# Substitutions in a minibinder against an ESAT-6 family protein

## Target and site

The target was a type VII secretion system (Wss) protein ESAT-6 from Thermomonosporaceae; the sequence used may be one domain of it. Proteins of this family are small, largely helical and exported by the type VII secretion system.

Target sequence: MAGVLFDNPFYAKLGQAVNGVRKDAIDLERMLNSSFDVAQRAQRDPSFHSSVDNQRRQLRWALLSIVQAAEDALRNTPTKVTAEEAVLGGKGPYGSPSPW

The site spans two helical stretches of the target, from Leu14 to Phe36 and from Gln55 to Asn76, plus a loop segment between Lys91 and Trp100. Its centre is mostly apolar, with Leu14, Val18, Val21, Leu28, Leu32, Ile66 and Ala70. Polar and charged residues, including Asp24, Asp27, Gln55, Gln58 and Asp72, lie among and around them.

The starting design was a 93-residue helical minibinder, and the first incumbent.

Starting design: MSKLDKFSDKEIEKEIEELLKESNDPEEKEEIIRLKFIFKIAKAGGNKKKLKIARQYLAGYKRVRSVLKAGGFSKKDIQKINKLFKKVIKIIA

Its third and fourth helices supplied most of the interface. On helix 4, binder Ile81, Leu84, Phe85, Val88 and Ile91 covered the apolar centre, while binder Lys87 paired with target Asp24. On helix 3, binder Gln56 hydrogen-bonded to target Ser65 and binder Arg63 to target Gln58. One feature looked unfavorable: binder Lys50 sat close to target Lys91, a like charge.

All structures and outcomes below were computed, not measured, so every effect on binding is a prediction.

## p.Gln56Arg with p.Ile91Glu

The first candidate combined p.Gln56Arg on helix 3 with p.Ile91Glu near the end of helix 4. It scored far below the incumbent, which was retained. Gln56 had hydrogen-bonded to target Ser65 through both backbone and side chain, and Ile91 had packed against target Leu14, Ala17, Val18 and Ala70. The model gave no reliable placement for either new residue. A charged Glu probably suited that apolar pocket poorly, but the two effects cannot be separated.

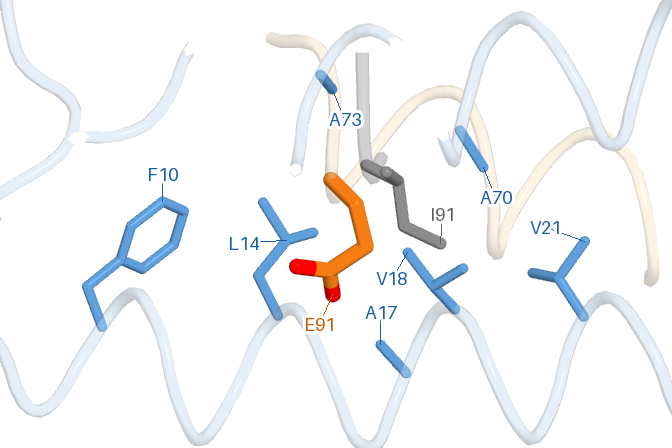
Close-up of p.Ile91Glu, with the old side chain in gray, the new one in orange and target residues Leu14, Ala17, Val18 and Ala70 among those in blue. In every panel, a dashed line is a polar contact in that particular model; only those that persist from model to model count as bonds in the text.

## p.Arg63Gln

p.Arg63Gln, on helix 3, was predicted to be neutral, and the incumbent stayed in place. Arg63 had hydrogen-bonded to target Gln58 and packed against target Trp61 and Ala62. Gln63 kept the hydrogen bond and the Ala62 contact, exchanging Trp61 for packing on Gln58. Both side chains are long and polar, which may be why the swap cost little.

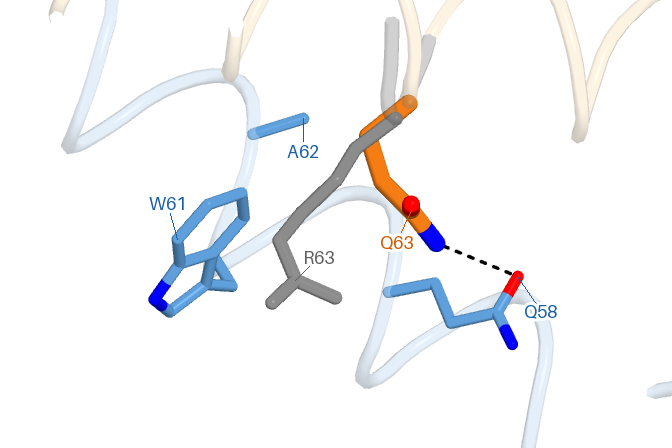
Close-up of p.Arg63Gln beside target residues Gln58, Trp61 and Ala62.

## p.Ile81Lys

p.Ile81Lys, on helix 4, was predicted to bind far worse, so it was not adopted. Ile81 had packed against target Leu28 and Leu32; the position of Lys81 could not be modelled with confidence. A likely reason is that a positive charge was poorly matched to two leucines.

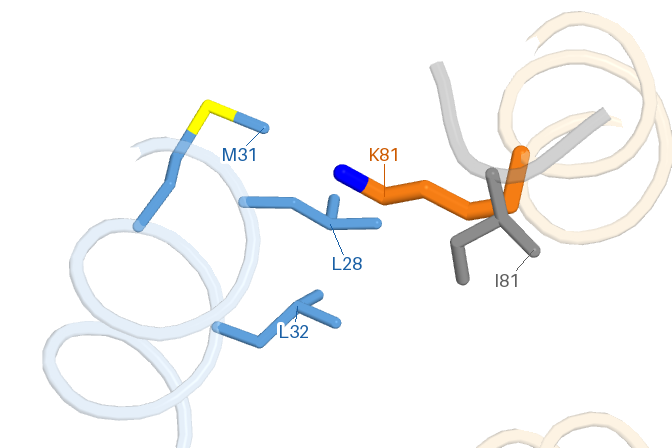
Close-up of p.Ile81Lys, laid onto the earlier design's pose, with target residues Leu28, Met31 and Leu32.

## p.Lys87Tyr

p.Lys87Tyr, also on helix 4, was predicted to be strongly deleterious, leaving the incumbent unchanged. Lys87 had formed a salt bridge with target Asp24. Tyrosine carries no positive charge to replace it, which may account for much of the loss, although no dependable pose was available to show what Tyr87 did instead.

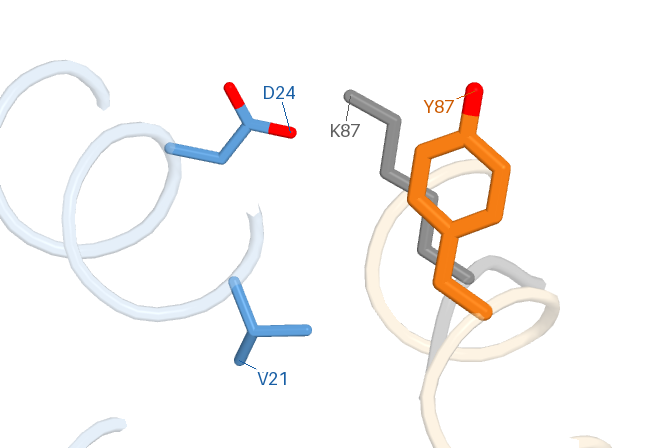
Close-up of p.Lys87Tyr near target residues Val21 and Asp24.

## p.Ala70Gln

p.Ala70Gln, towards the end of helix 3, scored level with the incumbent and was not carried forward. Ala70 had made only marginal contact with target Gln55, whereas Gln70 both hydrogen-bonded to it and packed against it. Elsewhere, binder Val67 lost its contact with target Gln58. That loss may have offset the new polar contact.

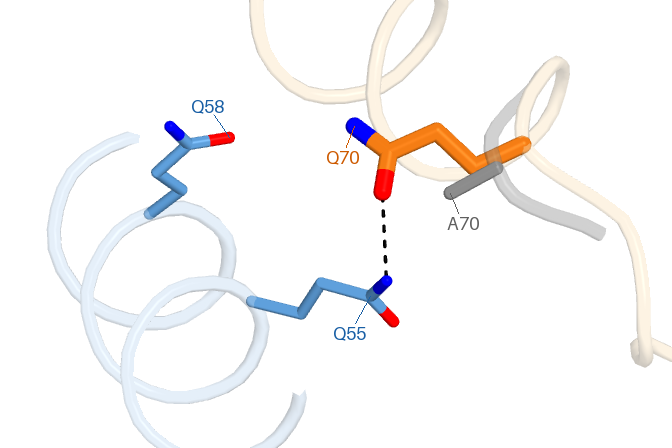
Close-up of p.Ala70Gln with target residues Gln55 and Gln58.

## p.Val88Arg

p.Val88Arg, on helix 4, was expected to reduce affinity severely, and the incumbent held. Val88 had packed against target Val21 and Ile66, two apolar side chains. Arginine is much larger and charged, so it was probably a poor match there; its modelled position was too uncertain to read contacts from.

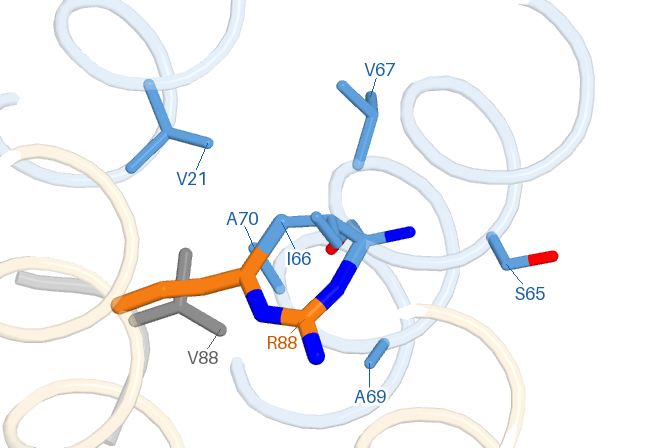
Close-up of p.Val88Arg with target residues Val21 and Ile66 among those drawn.

## p.Ala59Glu with p.Ile91Thr

This candidate paired p.Ala59Glu on helix 3 with p.Ile91Thr on helix 4. It was predicted to bind far worse, and neither substitution was kept. Position 59 had no steady target contact before or after. Thr91 still touched target Leu14 and Ala70 but lost Ala17 and Val18, consistent with a smaller, more polar side chain filling the pocket less well. The pairing leaves some doubt about how much each change contributed.

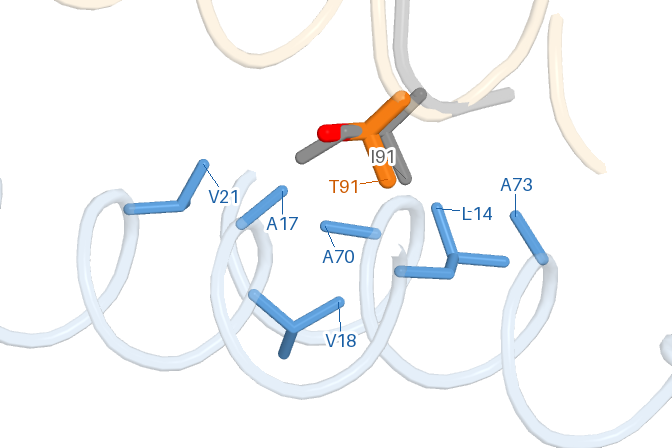
Close-up of p.Ile91Thr with target residues Leu14, Ala17, Val18 and Ala70 among those drawn.

## p.Ala93Pro

p.Ala93Pro, at the binder's last residue, scored far below the incumbent and was set aside. The backbone of Ala93 had hydrogen-bonded to target Lys91. Proline has a constrained backbone without the usual N–H group, which may have disturbed that bond, though the altered end was not confidently placed.

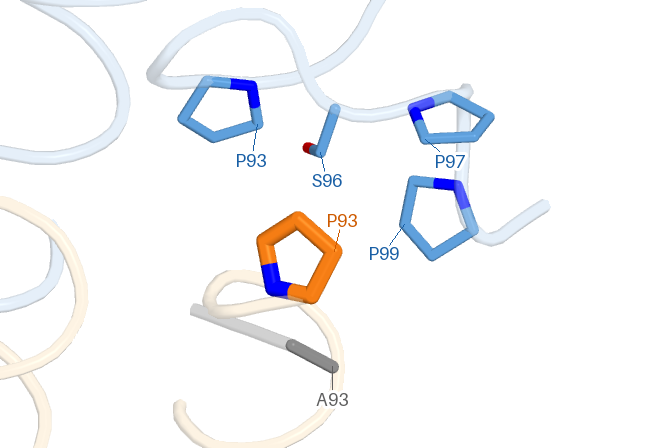
Close-up of p.Ala93Pro with target residues Pro93, Ser96, Pro97 and Pro99.

## p.Phe73Leu with p.Val88Leu

The next candidate joined p.Phe73Leu, in the loop before helix 4, to p.Val88Leu within that helix. It was expected to be a much weaker binder, so the incumbent remained. Phe73 had packed against target Leu32 and Phe36, and Val88 against target Val21 and Ile66. Neither replacement had a trustworthy pose. Both changes kept an apolar side chain, so altered size or shape may have mattered, but this pair alone does not show at which position.

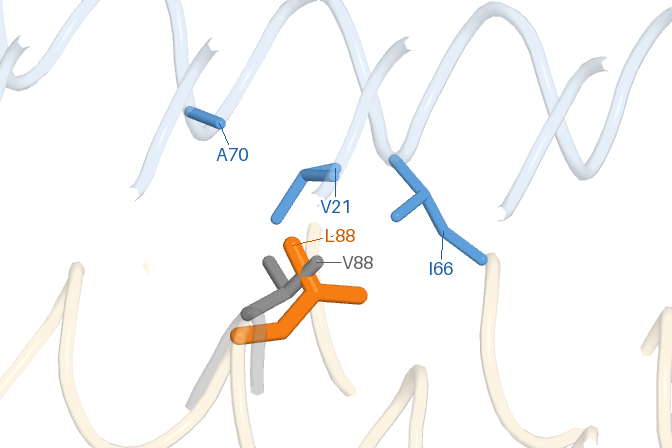
Close-up of p.Val88Leu with target residues Val21, Ile66 and Ala70.

## p.Val67Phe

p.Val67Phe, on helix 3, was predicted to be neutral, and valine was retained. Val67 had packed only against target Gln58; Phe67 reached Phe36, Gln55, Gln58 and Leu59. Meanwhile binder Phe73 lost target Phe36, and binder Asp77 and Ile81 both lost Leu32. The larger ring's gains were probably balanced by these losses.

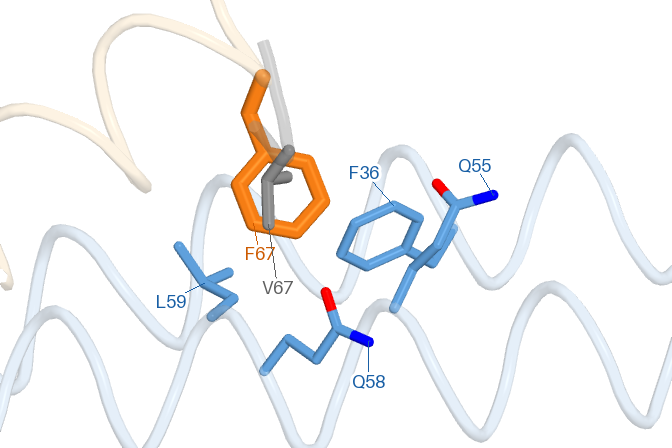
Close-up of p.Val67Phe with target residues Phe36, Gln55, Gln58 and Leu59.

## p.Val88Leu

Here p.Val88Leu was tested alone. It scored far below the incumbent, so this substitution was damaging without any change at Phe73. Leucine is apolar like valine but larger, and the space beside target Val21 and Ile66 may not have accommodated it. No confident placement was obtained to confirm this.

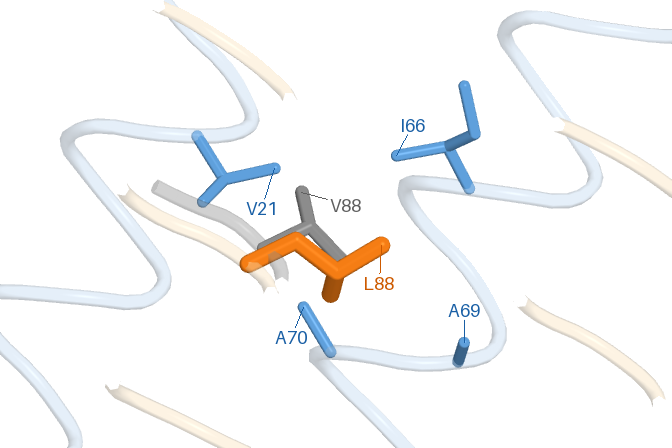
Close-up of p.Val88Leu alone, with target residues Val21, Ile66, Ala69 and Ala70.

## p.Leu84Glu with p.Phe85Met

Two neighbors on helix 4 changed together: p.Leu84Glu and p.Phe85Met. The candidate was predicted to be strongly deleterious and was not adopted. Leu84 had packed against target Val21 and Ala25, and Phe85 against target Ile66; the new contacts could not be resolved. Placing a negative charge near apolar residues and target Asp24 was plausibly unfavorable, but the contribution of Met85 remains unknown.

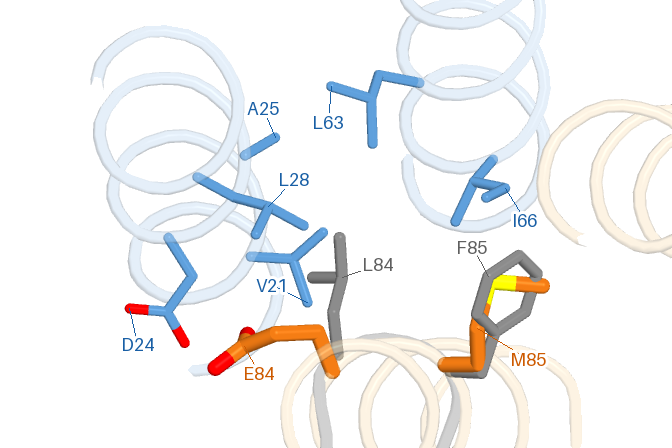
Close-up of p.Leu84Glu and p.Phe85Met, laid onto the earlier design's pose, with target residues Val21, Asp24, Ala25 and Ile66 among those drawn.

## p.Lys49Leu with p.Ile91Gln

This candidate combined p.Lys49Leu, early in helix 3, with p.Ile91Gln on helix 4. It was predicted to bind far worse, and the incumbent was unchanged. Lys49 had packed against target Asn76, and Ile91 against target Leu14, Ala17, Val18 and Ala70. Neither new side chain was reliably positioned. Glutamine's polarity probably fitted the apolar pocket poorly, although Leu49 may also have contributed.

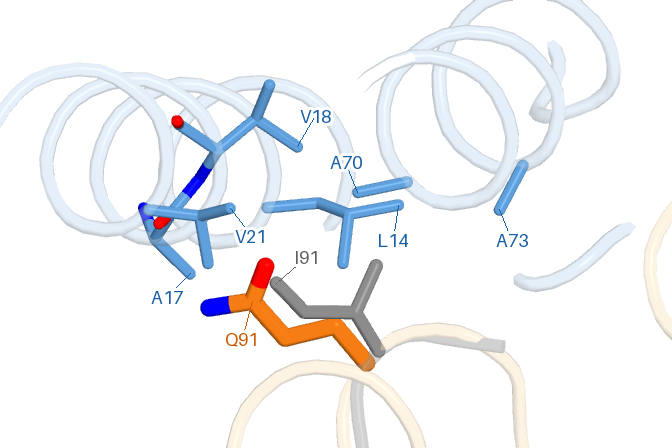
Close-up of p.Ile91Gln, laid onto the earlier design's pose, with target residues Leu14, Ala17, Val18 and Ala70 among those drawn.

## p.Ala70Ser

p.Ala70Ser revisited the helix 3 position facing target Gln55. It scored above the incumbent and was carried forward. Ser70 hydrogen-bonded to Gln55, where alanine had made only a glancing contact. The added polar group may have helped while keeping the side chain small. Gln70 had made the same type of bond without a gain, so the bond alone does not explain the result.

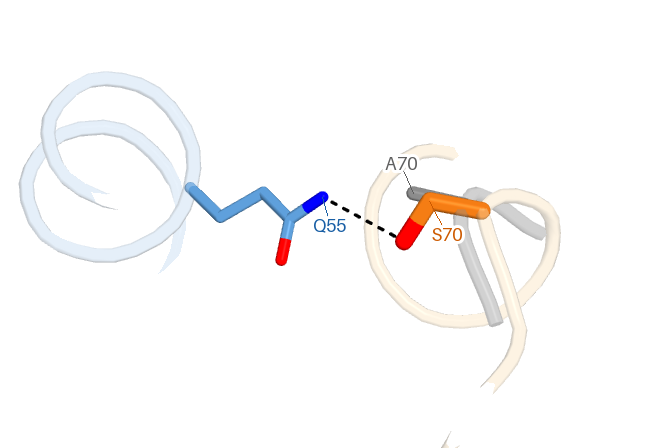
Close-up of p.Ala70Ser with target residue Gln55.

## p.Val88Ala

Added to the Ser70 design, p.Val88Ala was expected to reduce affinity sharply and was rejected. Ala88 made only faint contact with target Val21 and Ile66, where valine had packed firmly. The backbone hydrogen bond from binder Ala93 to target Lys91 also disappeared. The smaller side chain probably left the apolar contact underfilled.

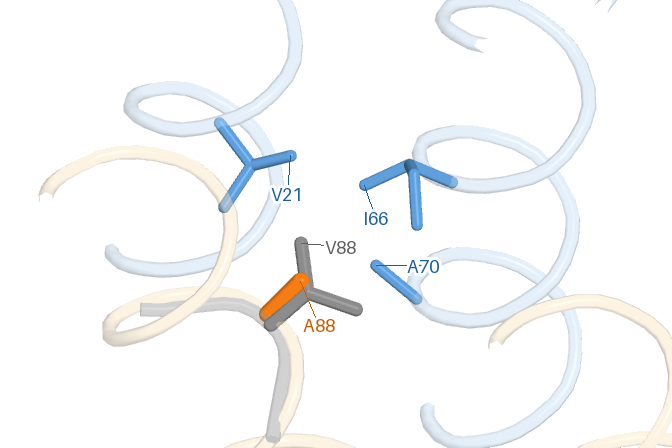
Close-up of p.Val88Ala with target residues Val21, Ile66 and Ala70.

## p.Ile53Glu with p.Leu84Lys

This candidate carried p.Ile53Glu on helix 3 and p.Leu84Lys on helix 4. It scored far below the incumbent, and neither change was kept. Glu53 gained a hydrogen bond to target Asn76 but lost Ala69 and remained against the like-charged Asp72. Lys84 formed a salt bridge with target Asp24 but gave up packing on Val21, Ala25 and Ile66. The new polar contacts probably did not repay the lost apolar packing; which substitution cost more is unresolved.

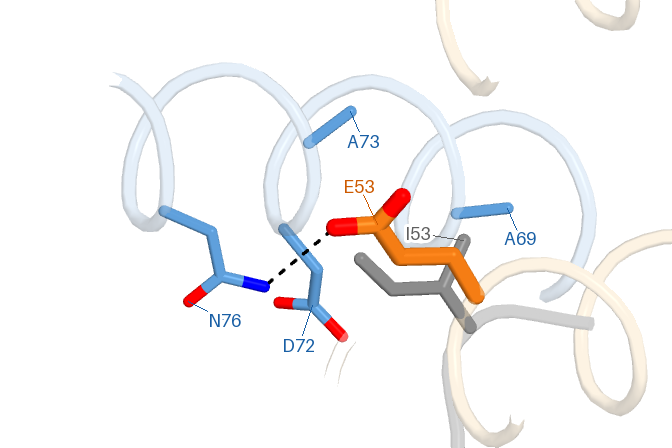
Close-up of p.Ile53Glu with target residues Ala69, Asp72, Ala73 and Asn76.

## p.Gly71Asn

p.Gly71Asn, in the loop between helices 3 and 4, was predicted to be neutral, so glycine stayed. Gly71 had no steady target contact, while Asn71 packed against target Phe36. However, the hydrogen bond from binder Ser70 to target Gln55 was lost, as were contacts from binder Val64 and Val67. The gain and losses may have roughly cancelled.

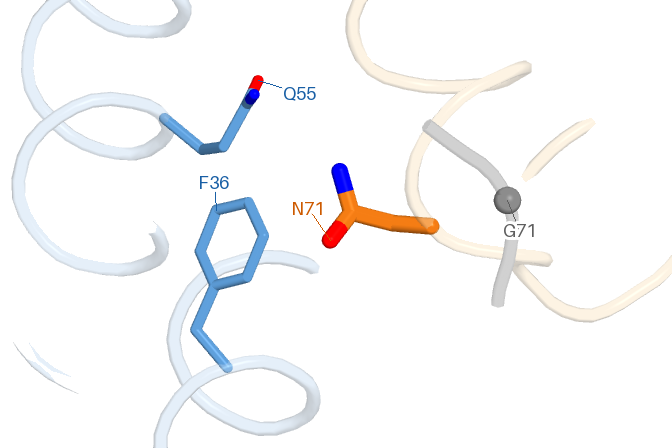
Close-up of p.Gly71Asn with target residues Phe36 and Gln55.

## p.Met1Pro with p.Ile81Ala

The next candidate coupled p.Met1Pro at the start of the chain with p.Ile81Ala on helix 4. It was predicted to bind better than the incumbent, and both changes were carried forward. Position 1 touched nothing on the target before or after. Ala81 kept target Leu28 but lost Leu32, which binder Leu68 now contacted. Binder Arg63 lost its hydrogen bond to target Gln58. Alanine is small but still apolar, which may explain why it was tolerated; the contacts do not clearly explain the improvement, nor do they assign it to either substitution.

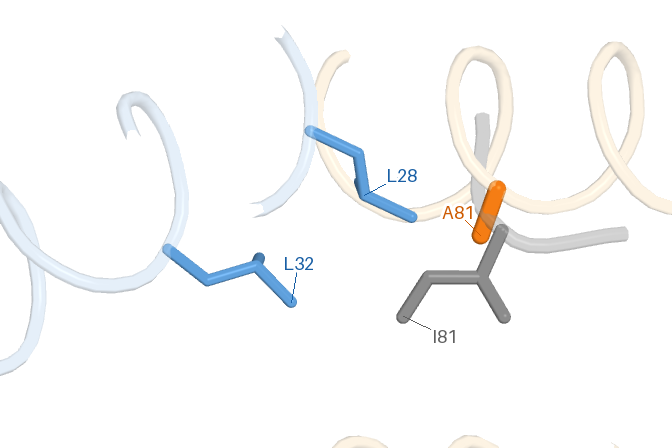
Close-up of p.Ile81Ala with target residues Leu28 and Leu32.

## p.Val67Ile with p.Val88Ala

This candidate placed p.Val67Ile on helix 3 and p.Val88Ala on helix 4 in the updated incumbent. It was predicted to be neutral, and neither substitution was adopted. Ile67 packed against target Gln58 and Leu59, which valine had only grazed, while Ala88 again made weak contact with Val21 and Ile66. The slightly larger Ile67 may have compensated for the smaller Ala88, but the changed background could also have mattered.

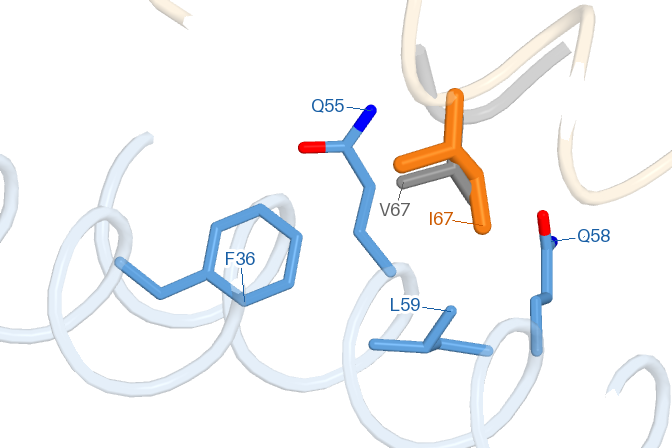
Close-up of p.Val67Ile with target residues Phe36, Gln55, Gln58 and Leu59.

## Overall best design

The best design carried p.Met1Pro, p.Ala70Ser and p.Ile81Ala, and scored far above the starting design. Its modelled interface was confident. It retained the Lys87 salt bridge to target Asp24, and binder Lys80 now paired with target Asp24 and Asp27.

Final design: PSKLDKFSDKEIEKEIEELLKESNDPEEKEEIIRLKFIFKIAKAGGNKKKLKIARQYLAGYKRVRSVLKSGGFSKKDIQKANKLFKKVIKIIA

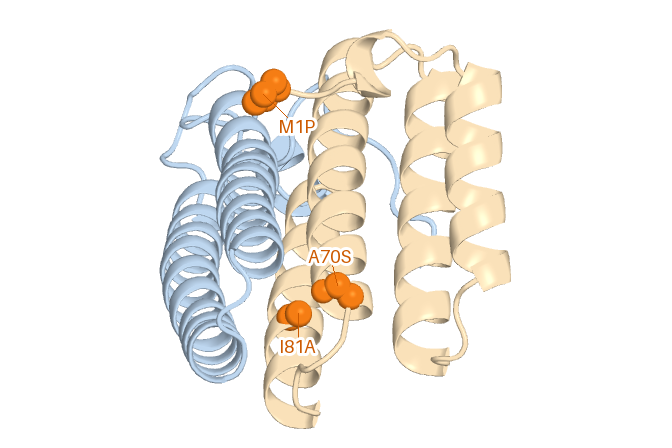
The whole final complex, with the target in pale blue, the binder in pale orange and the changed residues Pro1, Ser70 and Ala81 as orange spheres.

## What this target wants from a binder

The predictions favored an apolar helix 4 against the target's apolar centre. Ile91 suited the pocket formed by target Leu14, Ala17, Val18 and Ala70: Glu, Thr and Gln all accompanied large losses, though each came with a second substitution. Val88 appeared closely matched to target Val21 and Ile66. Arg, Leu and Ala each failed there alone, although Ala was neutral alongside Ile67 in a later background. At position 81, facing Leu28, charge was disfavored but small, apolar alanine was acceptable. Charged residues at position 84 appeared only in failing pairs, even when Lys84 gained a salt bridge.

Positive charge was favored where it met the target's acidic residues, as with Lys87 beside Asp24. At position 70, a small hydroxyl side chain near target Gln55 was preferred, whereas the longer glutamine brought no gain. The chain end was best left free of proline, so that the backbone of Ala93 could bond to target Lys91.

Positions 63, 67 and 71 were more forgiving, and extra contacts there brought no predicted benefit. The roles of Lys49, Ile53, Gln56, Phe73 and Phe85 remain less certain, because they were changed only in combination. The predictions therefore favor preserving the apolar core of helix 4, keeping lysine opposite Asp24, and making small polar additions at the edge rather than placing charge in the centre.